A binder at this site had to cover exposed aromatic and aliphatic side chains while also accommodating the charged groups and loop backbone that lay among them. The surface, a mixture of helices and loops, belonged to a type III secretion system chaperone from Thalassomonas.

Target sequence: MTTHAELLLQEYAQLHQLETQGFDNDKVACIQFEQDVEVHCQLNEQEDLISFYTYVSPMEKDVSKEALLLMLQANHFCSLTRGYTLSVSPSSNQVMLHNVMPVPGLITETFSWFIEQLASTTREWRNFLQTPAEETSPAAREEMFNLLRSV

The starting design was a helical minibinder of 72 residues: MIDAEYIRKLLKEYGLTKAHEIVQNILMREYEKAMARASPEEREEIERIFASRLSDTWFLLFQVYQELVLNQ

Predicted structure:
């Protein structure tokens, strides 16, 4: 019997002509996007919750207090993360974006939107974090910041 | 007021990605206005109110979107 989560993934793969192995033994499925972005879809044990997450970039060893504050402020009502939570893994020191959705009633169009929006947001945060403030004009940095506010 | 009727209009006119952005911007603008006028004592209450509004609004957005898709 194909579960609802498996159907969502199968329908997404068919729409985009992707080959997928589905959810593995750890209940994780991975979807590759452009610019080296991989979206992980993790089911809980009951398979009624699905977590979407990406690895944005490693946290720099000498990150400034101002940069850390900015990342925390971006999480304020997820205002600069387009609804996703920005965090740092304590075990891997990777910056991550993630969210959780109930599986019951979730349709393929909504599932697709979440993973694609996550991939897009991941690319934009990666670009922002990789560009040192010292190497960017104030105007260029403001432009990058405005991209995080918009689609 | 962001209600189901307004969300349906946004979704029909702009699609999900743009509707999501518009709703986010409305909520954050209202939050910023409320905080700009708030006393220190009022700020914690405003935070709680907007946390609730954000959750309710996102749930409603996706609920309405799925209803529109399923009723086609």

All structures and outcomes here came from a structure prediction model rather than measurement, and real binding may differ. Each mutant was made from, and compared with, the best design up to that point, called the template. Substitutions were always in the binder.

## Mutant 1

E47→L/F50→M/Q66→N changed helix 3. E47 had hydrogen-bonded to target H76, and F50 had rested against target F77. Q66 had hydrogen-bonded to the target's T110 and to its backbone at G105 and I107. The mutant ranked lower and could not be placed reliably on the target. Leucine cannot form glutamate's hydrogen bond and asparagine has less reach than glutamine, but either loss, or that of the ring, could have been responsible.

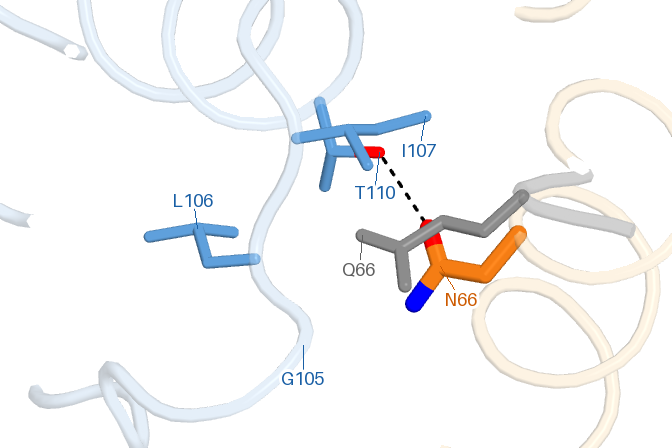
Q66→N beside target G105, L106, I107 and T110, with the old side chain gray, the new one orange and target residues blue. Only one of the repeated predictions is pictured each time, with dashes for its possible hydrogen bonds; the text follows the consensus of the predictions, so the two can differ.

## Mutant 2

V69→W put a large ring where a helix 3 valine had sat against target I107 and E109. Predicted affinity fell. No dependable binding arrangement emerged, possibly because tryptophan was too bulky for the space the valine had filled.

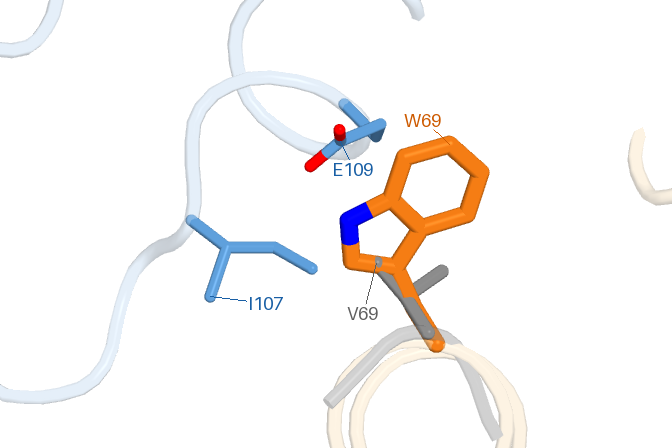
V69→W with target I107 and E109.

## Mutant 3

E21→R reversed the charge of a helix 2 residue that had touched S150 and V151 at the target's C-terminus. The mutant came out ahead in the prediction and became the template. R21 lay against target R82 and V151, while binder Y31 lost its contact with target F77. Neighbouring arginines would ordinarily repel, so the contacts did not readily explain the gain, although packing by the long side chain may have outweighed that cost.

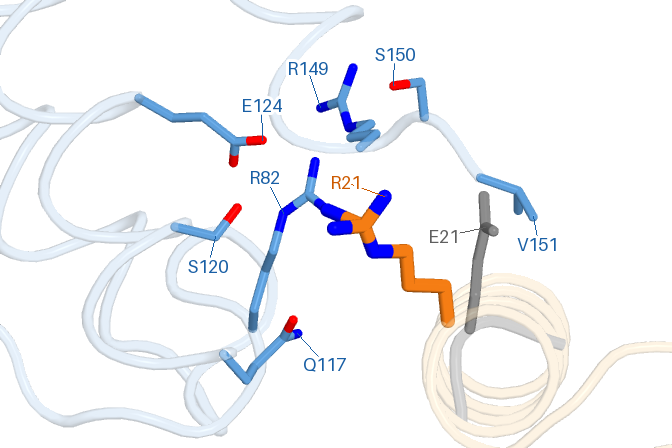
E21→R among target residues including R82, E124, S150 and V151.

## Mutant 4

In H20→F/K33→E/W58→R, only H20 on helix 2 had had a steady partner, target W113. Predicted affinity rose, and all three substitutions were carried forward. F20 touched both W113 and R82 of the target, R58 on helix 3 grazed target F77, C78 and G83, and E33 made no lasting contact. A phenyl ring suits both tryptophan and the flat face of arginine, which made F20 a plausible contributor, though it was not tested alone.

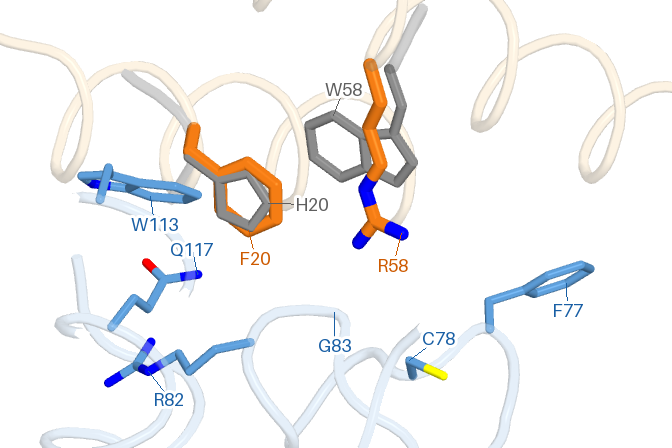
H20→F and W58→R with target F77, C78, R82, G83, W113 and Q117.

## Mutant 5

F20→V/R21→E/R58→Y altered three recently acquired residues. F20 had met target R82 and W113, R21 had met target R82 and V151, and R58 had skimmed the target's F77 loop. The mutant ranked far lower, and its placement was uncertain. Glutamate had already proved less favorable than arginine at 21, and the smaller valine or the loss of R58 may have added to the penalty.

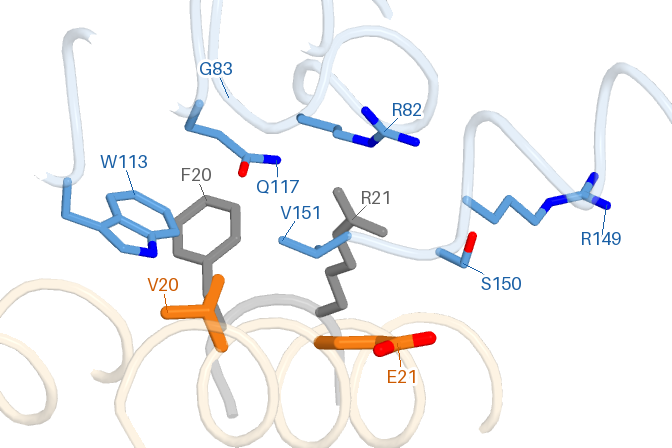
R21→E and F20→V near target residues including R82, W113 and V151.

## Mutant 6

A51→E/Y65→A/Q66→E lay along helix 3, where A51 had touched target F77, Y65 had leaned on target E109, and Q66 had hydrogen-bonded to target G105, I107 and T110. Predicted affinity fell sharply, leaving no trustworthy complex. Unlike glutamine, a charged glutamate cannot donate a hydrogen bond to a backbone carbonyl. That was one possible cause, alongside a new charge beside target F77 and the missing ring at 65.

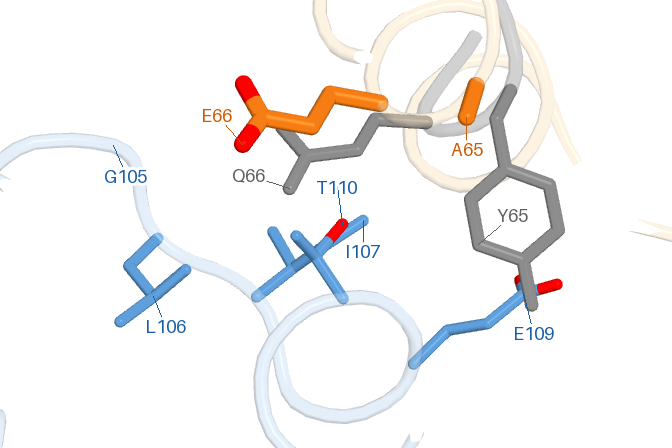
Q66→E and Y65→A with target G105, L106, I107, E109 and T110.

## Mutant 7

F20→L/E47→L/Y65→R replaced the ring against target R82 and W113, a glutamate then only brushing target H76 and F77, and the tyrosine against target E109. This mutant came out far behind in the prediction, with no well-defined position on the target. Any attraction between R65 and target E109 was evidently insufficient, and the loss of two interface rings may have mattered more.

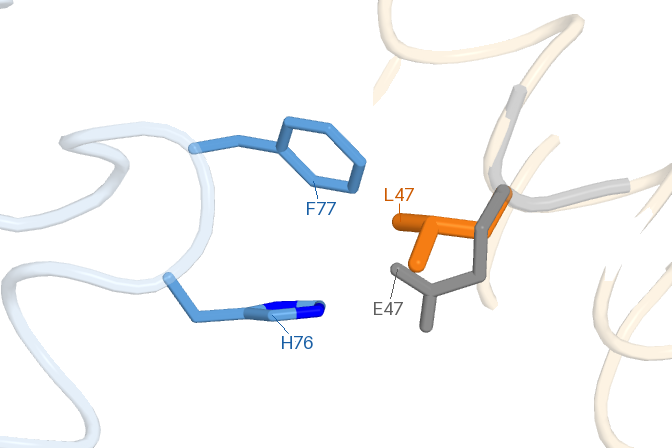
E47→L near target H76 and F77, with the mutant laid onto the earlier design's pose.

## Mutant 8

F20→Y/F62→I/Y65→K changed three aromatics. F20 had contacted target R82 and W113, F62 target W113 and F114, and Y65 target E109. The result ranked far below the template and lacked a reliable bound structure. Isoleucine may have covered the target's aromatic pair poorly, but its effect could not be separated from those of the added hydroxyl and the lysine.

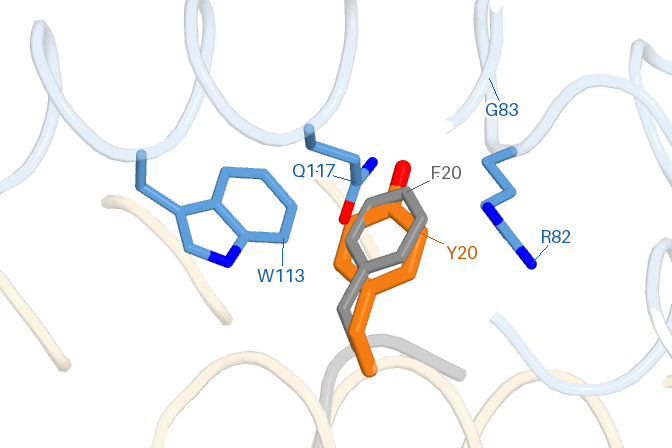
F20→Y with target R82, G83, W113 and Q117.

## Mutant 9

Q24→D/N25→A/L54→F involved two helices. On helix 2, Q24 and N25 had hydrogen-bonded to the target backbone at S79 and R149 respectively, and on helix 3, L54 had touched target F77. The mutant ranked higher and became the template. Both hydrogen bonds disappeared, with D24 just reaching target C78 and A25 just reaching target V151. F54 lay against target F77, whose backbone gained a hydrogen bond from binder R58. That bond and the contact between rings may together have outweighed the losses.

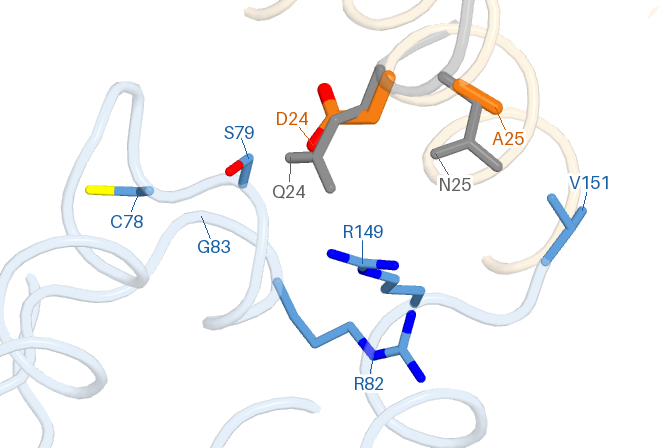
Q24→D and N25→A near target residues including C78, S79, R149 and V151.

## Mutant 10

Y6→F/E44→A/S55→K changed one residue in helix 1 and two in helix 3, none in steady contact with the target. Predicted affinity rose, and the three were kept in the template. The new residues found no steady partners either, so contacts did not explain the improvement. An effect on the binder's fold or overall charge was possible.

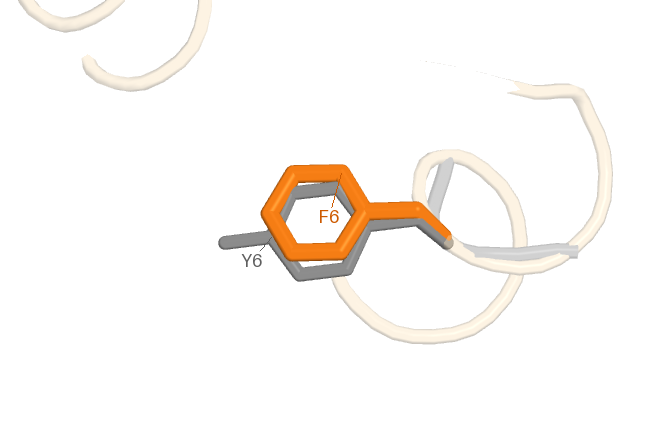
Y6→F, with no target residue near enough to draw.

## Mutant 11

M1→S/F50→Y/F59→A added a hydroxyl to a ring lying against target F77 and replaced two residues that had no regular contact. The mutant ranked about level with the template, which was retained. Y50 still met target F77, suggesting that either ring could serve, while S1 and A59 stayed out of the interface.

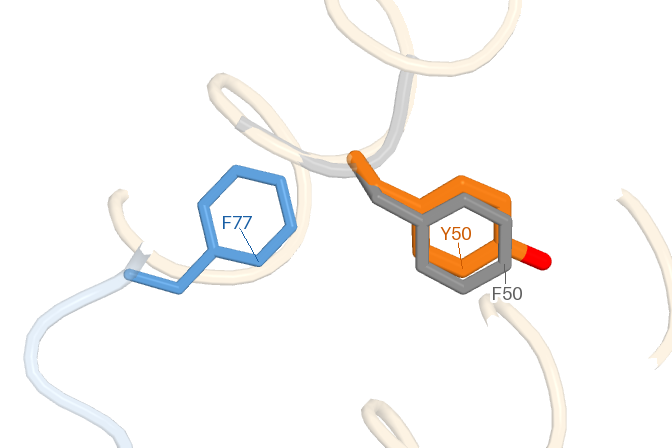
F50→Y beside target F77.

## Mutant 12

In P40→G/F50→Y/Y65→F, the helix 3 proline had lacked a target partner, F50 had touched target F77, and Y65 had touched target E109. Predicted affinity hardly moved, and the template stood. G40 made no steady contact, Y50 kept its partner, and F65 reached target E109 and T110. Both aromatic exchanges preserved a ring, which probably preserved the packing.

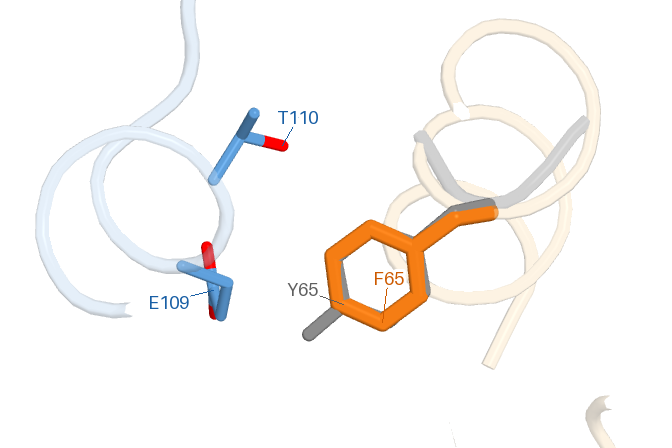
Y65→F with target E109 and T110.

## Mutant 13

K12→E/T17→D/F50→Y introduced two acids along with the tyrosine. K12 on helix 1 had been outside the interface, T17 on helix 2 had hydrogen-bonded to target W113, and F50 had lain against target F77. The mutant came out far behind in the prediction. Yet D17 hydrogen-bonded to target W113 and Q117, Y50 held its contact, and E12 had none, so the contacts gave no clear explanation. Since Y50 had been tolerated before, suspicion fell on the acids, perhaps through the cost of stripping water from D17.

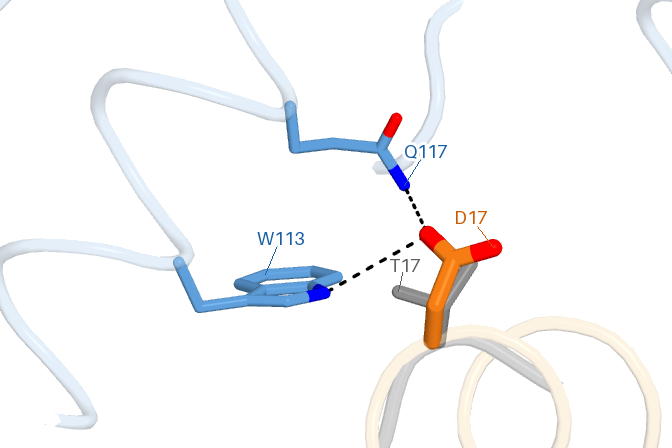
T17→D with target W113 and Q117.

## Mutant 14

F54→G/R58→I/L70→V shortened three helix 3 residues. F54 had pressed against target F77, R58 had hydrogen-bonded to that residue's backbone, and L70 had touched target I107. Predicted affinity dropped steeply, and the binder had no dependable placement. Glycine removes the ring and tends to weaken a helix, isoleucine offers no side-chain hydrogen bond, and valine has less reach, so all three could have contributed.

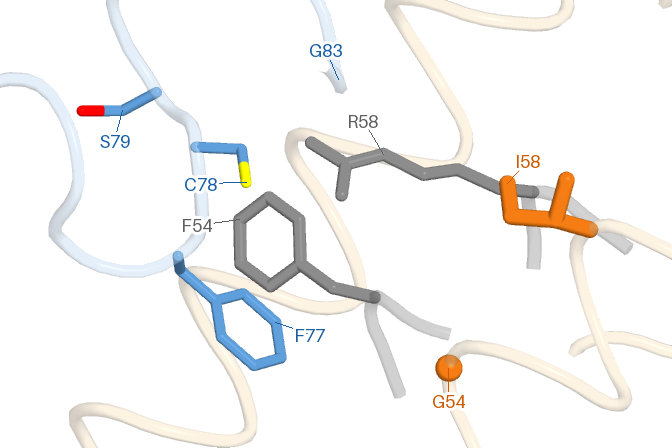
R58→I and F54→G with target F77, C78, S79 and G83.

## Mutant 15

Y65→F alone removed the hydroxyl from the ring beside target E109. The ranking was essentially unchanged, and tyrosine stayed in the template. F65 made the same contact, which implied that the hydroxyl added little.

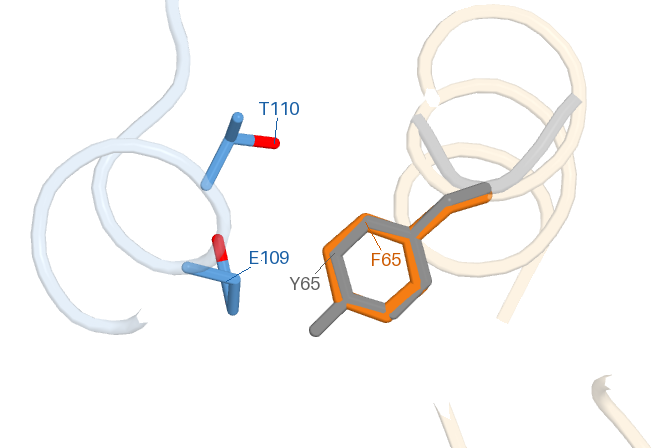
Y65→F beside target E109 and T110.

## Mutant 16

K9→R/V23→L/V64→I made one conservative substitution in each helix, all at positions without steady target contacts. The mutant came out about even in the prediction and was not adopted. The replacements also stayed clear of the target and presumably left the fold much as it was.

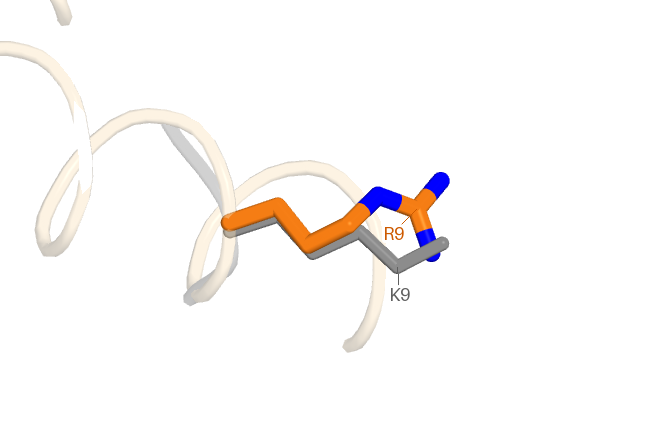
K9→R, with no target residue close enough to show.

## Mutant 17

Y31→N replaced a helix 2 tyrosine that had hydrogen-bonded to target H76 and nestled against both H76 and F77. The mutant ranked far lower. N31 had no lasting contact, and a new one between binder M28 and target S79 did not compensate. Asparagine was probably too short to reach the loop, though the roles of the lost ring and hydroxyl were not separated.

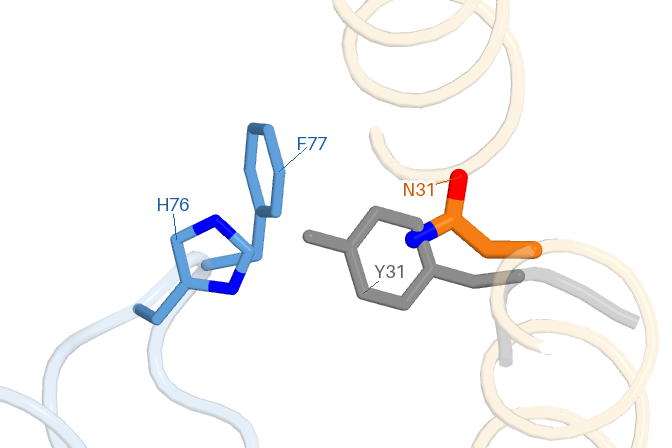
Y31→N with target H76 and F77.

## Mutant 18

T17→D/V23→L/Y65→F changed the threonine bonded to target W113, a valine with no target partner, and the tyrosine against target E109. Predicted affinity fell. D17 only grazed target W113 and Q117, L23 made no steady contact, and F65 stayed against target E109. Because Y65→F had been neutral alone and V23→L tolerated in mutant 16, the aspartate was the likeliest cause, in agreement with mutant 13.

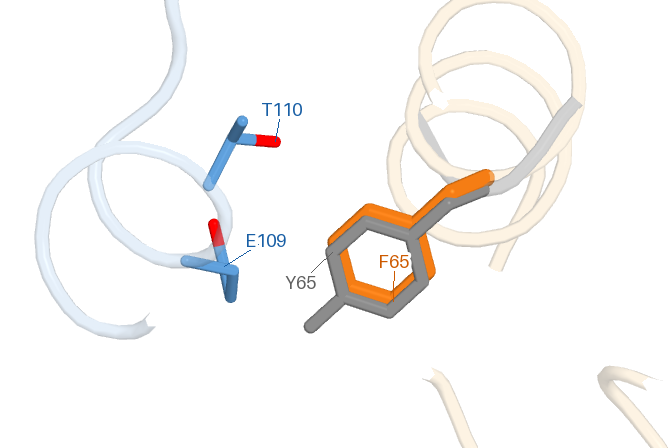
Y65→F next to target E109 and T110.

## The resulting design and the target's preferences

Mutant 10 was the best design overall, ranking far above the start with a confidently predicted interface. It carried Y6→F/H20→F/E21→R/Q24→D/N25→A/K33→E/E44→A/L54→F/S55→K/W58→R.

Final sequence: MIDAEFIRKLLKEYGLTKAFRIVDAILMREYEEAMARASPEERAEIERIFASRFKDTRFLLFQVYQELVLNQ

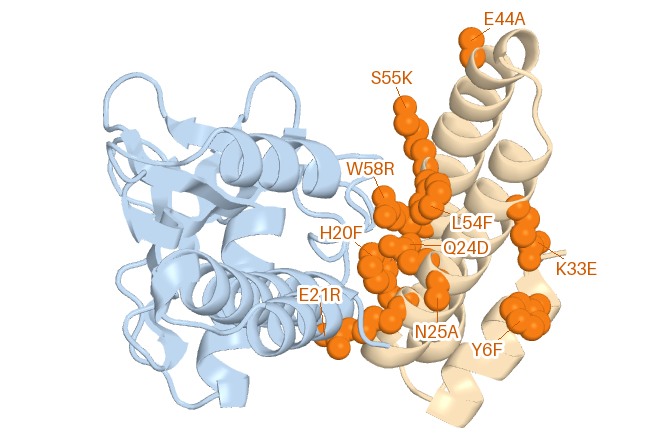
The whole final complex, with the target pale blue, the binder pale orange and side chains that differ from the start as orange spheres.

The predictions favored a binder that covered three patches. At the target's H76 and F77 loop, they favored tyrosine at binder position 31, phenylalanine or tyrosine at 50, and phenylalanine at 54, supported by hydrogen bonds from E47 and R58. Only Y31 among these was tested alone.

Around target R82, W113 and F114, the favored design used hydrophobic L16, F20 and F62, with neutral T17 as a hydrogen-bond partner. Arginine was preferred to glutamate at 21, despite the like charge of target R82.

Along target G105 to T110, the predictions favored glutamine at 66 for hydrogen bonds to the backbone, a ring at 65 with or without its hydroxyl, and aliphatic V69 and L70.

The clearest things to avoid were a short polar residue at 31, a side chain as large as tryptophan at 69, and an acid at 21 or, probably, 17. Mutants that replaced F20, F54, R58, F62 or Q66 also ranked lower, but always carried other substitutions, so the predictions favored keeping these residues without showing how much each contributed.